Client: How does a small protein grip a site that combines a strand edge, greasy helix side chains and several positive charges? The target is the export cytoplasm protein SecA ATPase RNA helicase from Bacillales, possibly just one domain of it.

Target sequence: MIEIKVNEQILPAQLATVFAASGIKRPVDDLDRLHQMLQHANLLITAWDGEKLVGVARSLTDYSYCCYLSDLAVDQQVQAKGIGRALIEETKKTNRRQRYAHPSSFKRSDGLLSKSRV

Starting minibinder, 63 residues: MLSDEELEKAKEKVAEIIEYFGEEPVGVKLEPDEEEGNFIAYLVFRDEEDGDDILFVVVINVN

The predicted pose of the binder on its target:
Amino acid sequence: MIEIKVNEQILPAQLATVFAASGIKRPVDDLDRLHQMLQHANLLITAWDGEKLVGVARSLTDYSYCCYLSDLAVDQQVQAKGIGRALIEETKKTNRRQRYAHPSSFKRSDGLLSKSRV
Amino acid sequence: MLSDEELEKAKEKVAEIIEYFGEEPVGVKLEPDEEEGNFIAYLVFRDEEDGDDILFVVVINVN
């Protein structure tokens, strides 16, 4: 079954493999650059068929007002139409979840503001 | 310069992505990115819990 993971660490070589398998135009032979892309993005949604990485959605997001989904890549050999949907759904869910799960700047400040109704 | 055929492919991919979001965006914009040879989709969704919008910027790759 296809399993979706949030911010599961992957190797640059794994990213290169799924990029190549998806047909997305990315620098698949420059592992240092792929490493940089993994290090500087803050949201990585991955799709797994067993232990095989078959899809990614790599984003830079503030979890509040803007999410930049730079790489949406699904292995073309895996014909399940649900992988792209699952990646997008989890990207959406994670942005919403993080938007409300970490009001720590409001909870840890001395003055709670209008967002704290109770 | 991106072609009319590439634009139509980008529109098809955007429609598919919108379907994957599972809700109707309140705003949609598609722009060519001539320097990279792809398209950028701007999808705005309204968060029903707080009434604020979230912008998803999606890079649309066409061959």

Consultant: The starting binder pairs its third strand with the target's backbone at Y65, C67 and L69. Its first helix lies against the target helix carrying I88, and its acidic residues meet the target's K92 and R99. All structures and outcomes here are computed, not measured.

Client: The first round changes the binder's first helix with Y20->K. The tyrosine rests against the target's G84, R85 and I88. Does that favour or disfavour binding?

Consultant: It strongly disfavours predicted binding, and no reliable bound arrangement emerges. Lysine probably fails to cover the patch as the ring does, and it brings positive charge toward the target's R85.

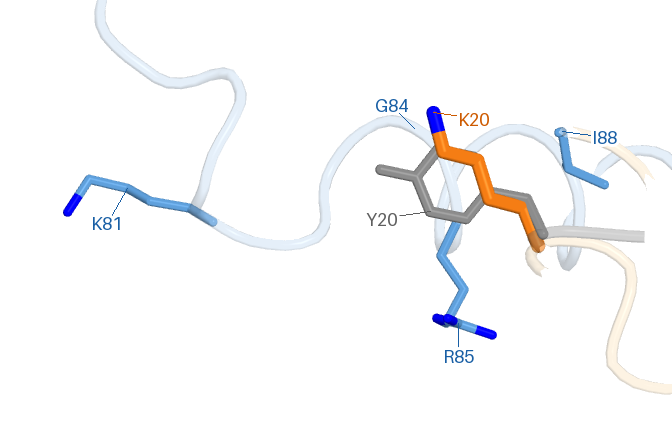
Y20->K beside the target's G84, R85 and I88, with the old side chain gray, the new one orange and target residues blue. The close-ups each come from a single predicted structure, whose polar contacts are dashed; the discussion ignores those that don't recur across predictions.

Client: Next come E19->R, V59->N and N61->L. E19 grazes the target's R85, and N61 its I24 and R26. V59 touches its Y68 and S70 and pairs with the L69 backbone. Does the binder hold on any differently?

Consultant: Not really; the predicted hold is about the same, so none is kept. N59 retains the backbone pairing and hydrogen bonds to the target's Y68 and S70, L61 leans on its I24, and R19 still only grazes R85. Gains and losses could be cancelling.

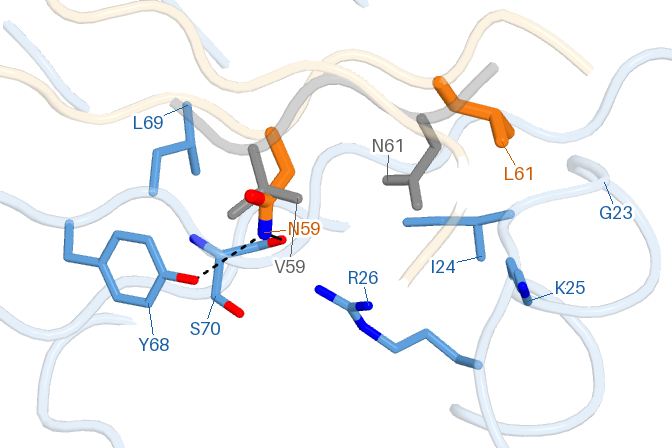
V59->N and N61->L with the target's I24, R26, Y68, L69 and S70.

Client: Now E19->R joins E23->T and E49->R. E19 skims the target's R85, E23 forms a salt bridge with its K92, and E49 hardly reaches its Y100. Which binds more tightly, this variant or the running best?

Consultant: The running best, by prediction. T23 trades the salt bridge for a hydrogen bond. R49 contacts the target's R96 and Y100 and bonds to the R96 backbone, but puts like charges together. Making the binder more positive plausibly suits this basic surface poorly.

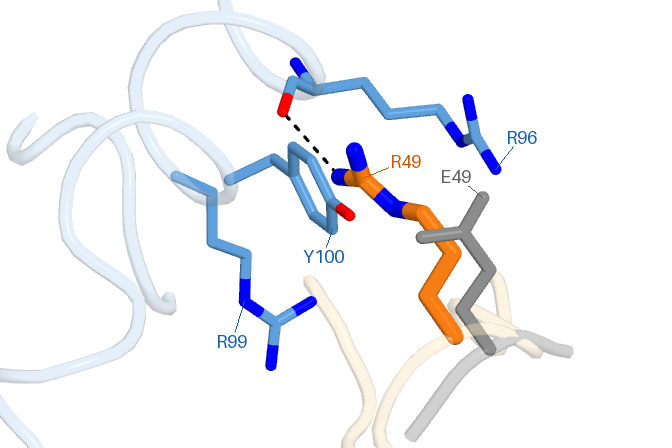
E49->R with the target's R96, R99 and Y100.

Client: What happens to affinity with E19->Q and F21->I? E19 is at the fringe of the target's R85, while F21 lies on its I88 and K92, with a backbone hydrogen bond to K92.

Consultant: Predicted affinity falls sharply, leaving no trustworthy complex to inspect. The shorter, branched isoleucine may fit poorly between the helices, though its effect cannot be separated from the glutamine's.

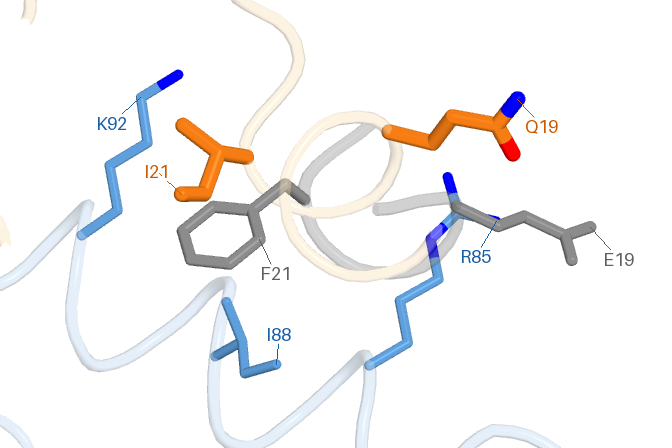
F21->I and E19->Q with the target's R85, I88 and K92.

Client: I17, in the first helix, touches the target's L72. What would you expect I17->E to do to binding strength?

Consultant: I would expect it to weaken greatly. The binder has no convincing placement, probably because a carboxylate is costly to bury against leucine.

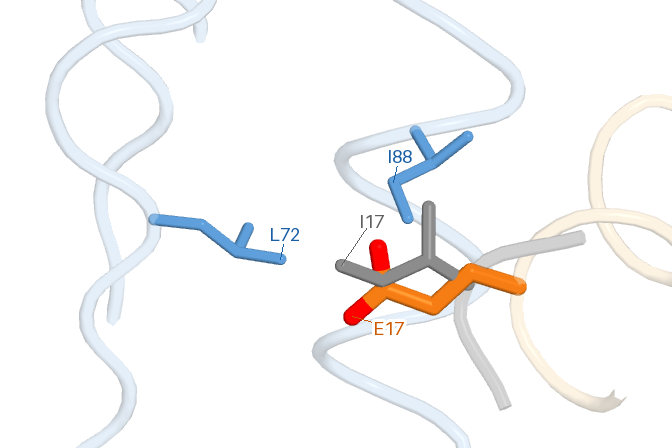
I17->E with the target's L72 and I88.

Client: Take Y20->E, D47->E and N61->L. Y20 covers the target's G84, R85 and I88. D47, in the second strand, bridges to its R99 and bonds to Y100, and N61 brushes its I24 and R26. Is binding favoured?

Consultant: It is heavily disfavoured in the prediction, with no dependable bound structure. Losing the ring is a likely cause, as with lysine, but lengthening D47 could also disturb its polar contacts.

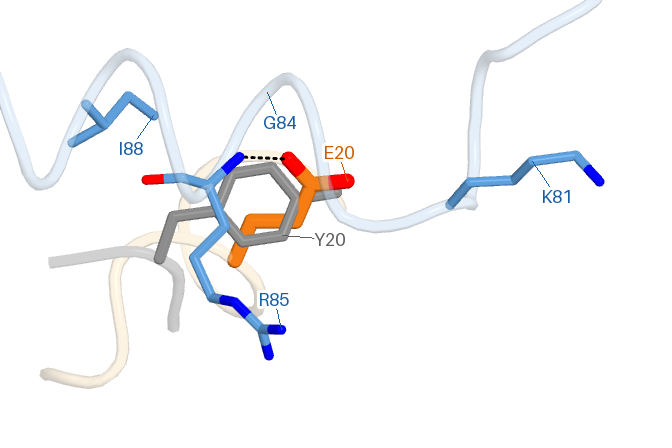
Y20->E with the target's K81, G84, R85 and I88.

Client: Suppose we swap in Y20->L, F21->Y and D50->V. Both rings sit on the target helix around I88, and the loop residue D50 pairs with the target's R99. Does the hold change?

Consultant: Yes, the binder is predicted to lose much of its hold, and its position becomes uncertain. Two packing residues and a charge partner change together, so the blame cannot be assigned. The starting design remains the running best.

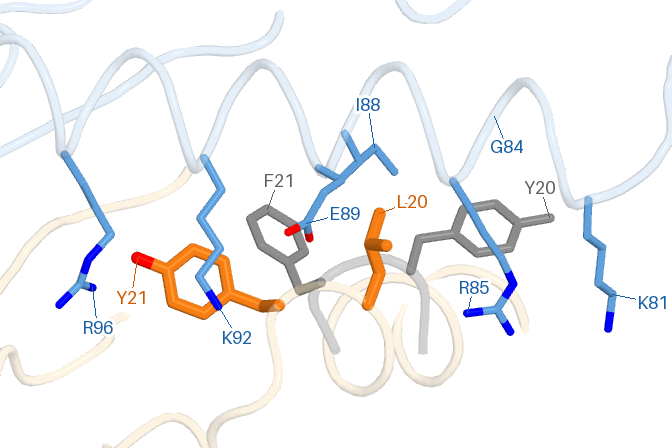
Y20->L and F21->Y with the target's G84, R85, I88 and K92.

Client: Compare E19->D, D52->E and F56->W with the running best. E19 only skirts the target's R85. In the third strand, D52 touches and bonds to the target's Y65 and bridges to R99, while F56 meets its C67 and N95. Which binds more tightly?

Consultant: The variant, by a large predicted margin, and all three changes carry forward. W56 keeps the old contacts and also reaches the target's T91 and K92. D19 gains a salt bridge to its R85, while E52 still touches Y65 but loses its polar links in this model. Elsewhere, binder E49 pairs with target R96 and binder I54 meets target R99, though binder L55 leaves target C66. The larger ring may fill the space between the target's strand and helix, but no change is tested alone.

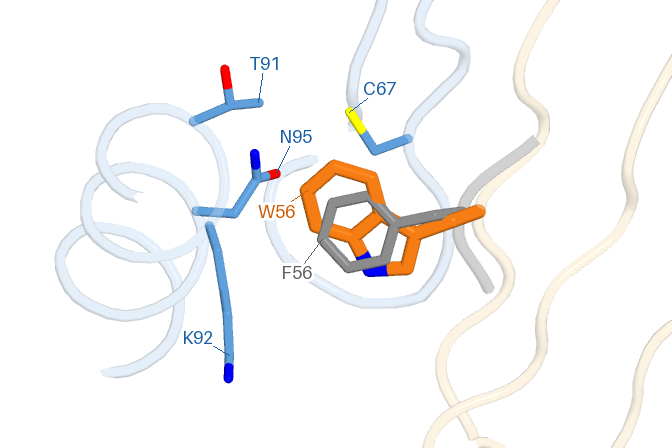
F56->W with the target's C67, T91, K92 and N95.

Client: What happens to affinity with F21->M and G27->A? F21 presses against the target's I88 and K92, and G27, in the first strand, has no consistent target contact.

Consultant: Predicted affinity rises, and both changes enter the running best. M21 keeps the same partners and backbone bond, and A27 still has no steady partner, so the contacts don't explain the gain. Methionine might fit more easily, or alanine might stiffen the strand.

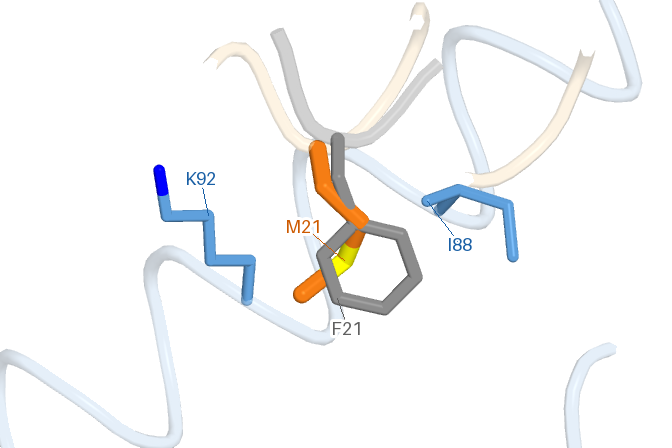
F21->M with the target's I88 and K92.

Client: The loop residue N61 now rests on the target's I24. What should N61->D do to binding, if anything?

Consultant: It is expected to strengthen it, and the change is kept. D61 stays against I24 and adds a salt bridge to the target's R26. Since this lone change hardly alters shape, the added charge is the likely reason.

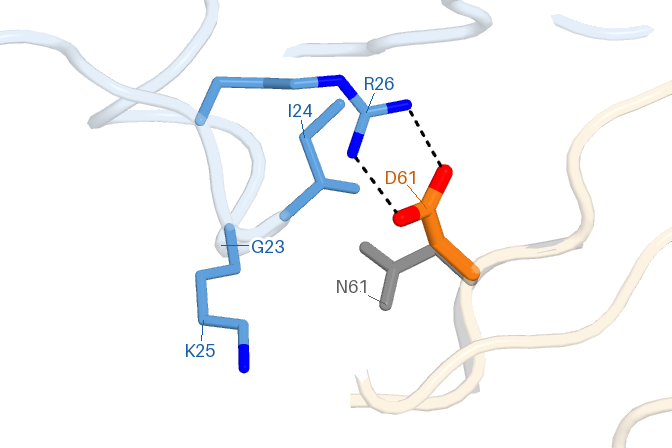
N61->D with the target's I24 and R26.

Client: This round pairs Y20->L with V59->P. Y20 spans the target's G84, R85 and I88, and V59 contacts its Y68 and S70 while bonding to the L69 backbone. Favourable or unfavourable?

Consultant: Very unfavourable for predicted binding. L20 misses the target's G84, P59 loses the backbone bond, and binder D61 slips off target I24. Proline has no amide hydrogen to donate, so it probably frays the strand pairing.

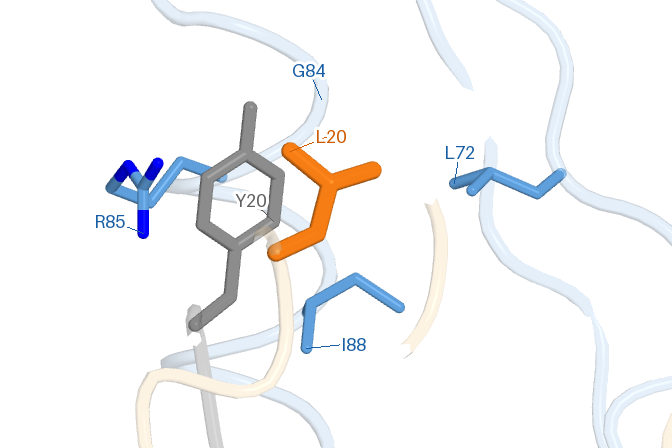
Y20->L with the target's L72, G84, R85 and I88.

Client: With Y20->L alone, replacing that same ring over the target's G84, R85 and I88, does the binder hold differently?

Consultant: Yes, its modelled hold weakens, though less than with the proline included. Contact with G84 goes, as do binder D19's bridge to target R85 and binder M21's contact with target I88. Glycine leaves a flat spot on a helix, which a ring seems to cover better than leucine does.

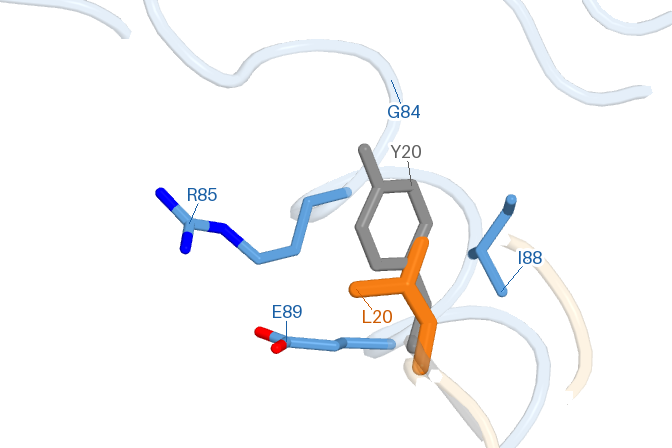
Y20->L with the target's G84, R85, I88 and E89.

Client: Consider I54->T and V57->I in the third strand. I54 lies against the target's Y65 and R99. V57 touches its Y68 and pairs with the C67 and L69 backbone. Is the variant or the running best tighter?

Consultant: The running best is predicted to be tighter. I57 keeps valine's contacts. T54 exchanges packing for hydrogen bonds to the target's R99 and S64 backbone. Binder E52, which in the running best again bonds to target Y65 and R99, loses both. That points tentatively to the threonine.

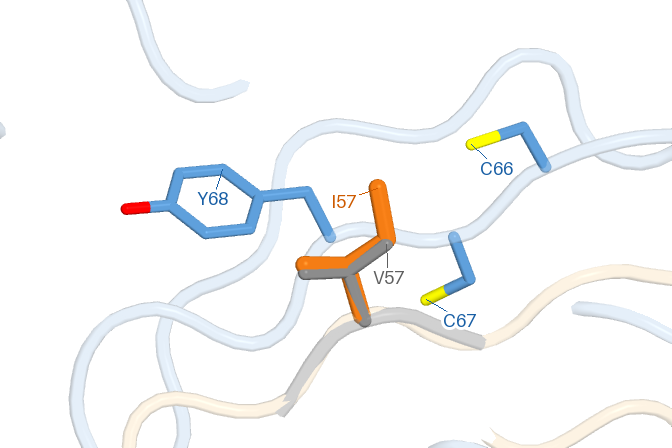
V57->I with the target's C66, C67 and Y68.

Client: D53, in the same strand, scarcely meets the target's Y65. What does D53->E do to affinity?

Consultant: Computed affinity holds steady, and D53 stays. Glutamate is just as peripheral and carries the same charge, which probably explains the indifference.

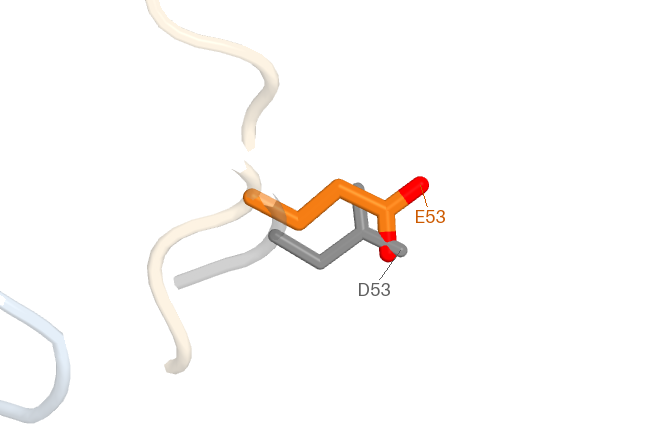
D53->E, with no target residue near enough to be drawn.

Client: What would you expect from M21->A? The methionine nestles against the target's I88 and K92, and its backbone bonds to K92.

Consultant: Much weaker predicted binding. The backbone bond survives, but the side-chain packing is gone. Other contacts shift, with binder W56 now reaching target I88, apparently without making up for the missing bulk.

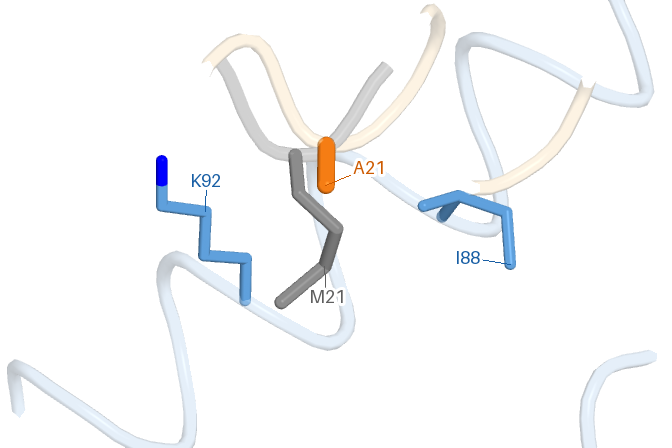
M21->A with the target's I88 and K92.

Client: Does Y20->L with I54->T favour binding? The tyrosine covers the target's G84, R85 and I88, and the isoleucine its Y65 and R99.

Consultant: The pair strongly disfavours predicted binding. L20 again misses G84, while T54 touches the target's Y65 and bonds to its S64 backbone and R99. The drop exceeds that for Y20->L alone, suggesting that these hydrogen bonds are a poor substitute for isoleucine's nonpolar surface.

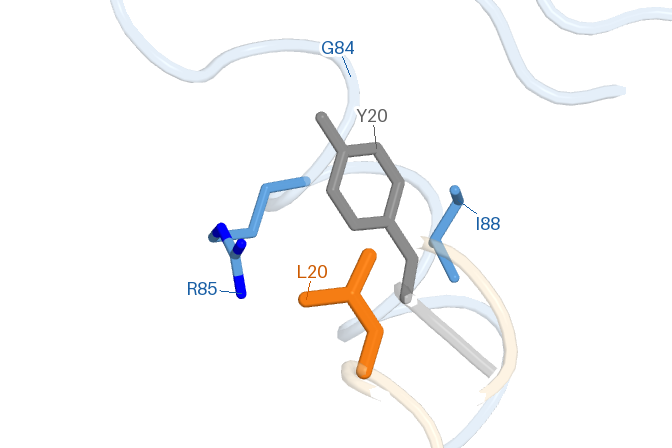
Y20->L with the target's G84, R85 and I88.

Client: And Y20->L with V57->I? Y20 has those same helix contacts, and V57 sits by the target's Y68, paired with its C67 and L69. Is the hold any different?

Consultant: Yes, it is predicted to loosen, much as with Y20->L alone. I57 adds contact with the target's C66, but the losses seen with leucine recur, and binder E52 loses its bridge to target R99. The extra methyl group seems to offer no rescue.

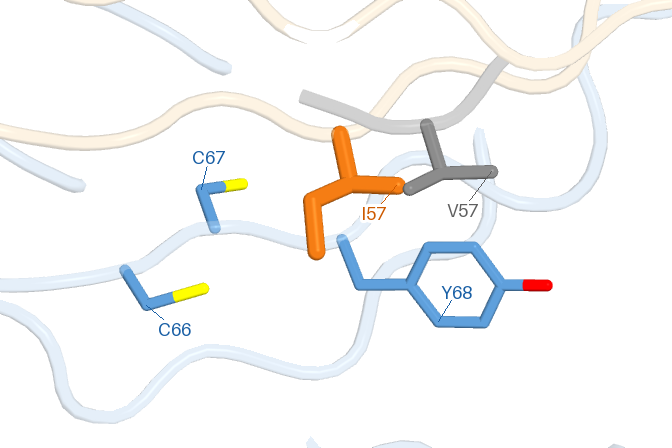
V57->I with the target's C66, C67 and Y68.

Client: Which design is best overall?

Consultant: The one carrying E19->D, F21->M, G27->A, D52->E, F56->W and N61->D. It is predicted to bind far better than the start, with a confidently modelled interface.

Final sequence: MLSDEELEKAKEKVAEIIDYMGEEPVAVKLEPDEEEGNFIAYLVFRDEEDGEDILWVVVIDVN

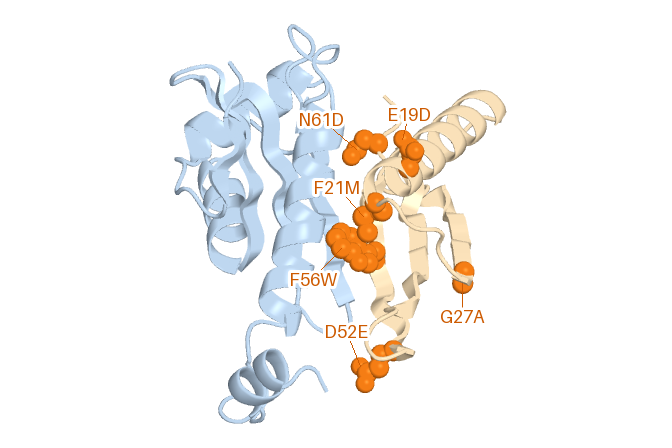
The whole final complex, with the target pale blue, the binder pale orange and side chains that differ from the start as orange spheres.

Client: What does this target want from a binder?

Consultant: The predictions favour a paired strand with nonpolar packing beside it. Binder L55, V57 and V59 bond backbone to backbone with the target's Y65, C67 and L69. Binder position 54 prefers isoleucine to threonine, and tryptophan at 56 reaches the target helix, although its gain comes alongside other changes. On the binder's first helix, they favour a nonpolar residue at 17, the tyrosine ring at 20, and a substantial nonpolar side chain such as methionine at 21.

Around that core, they favour acids facing the target's basic residues. The clearest case is binder D61 with target R26, while binder D19 meets target R85, E23 meets K92, and D47, D50 and E52 surround R99. Position 53 tolerates either acid. The predictions argue against burying charge at 17, giving up the ring at 20 or shrinking 21 to alanine and, from combined changes, against proline in the paired strand or a more positive rim.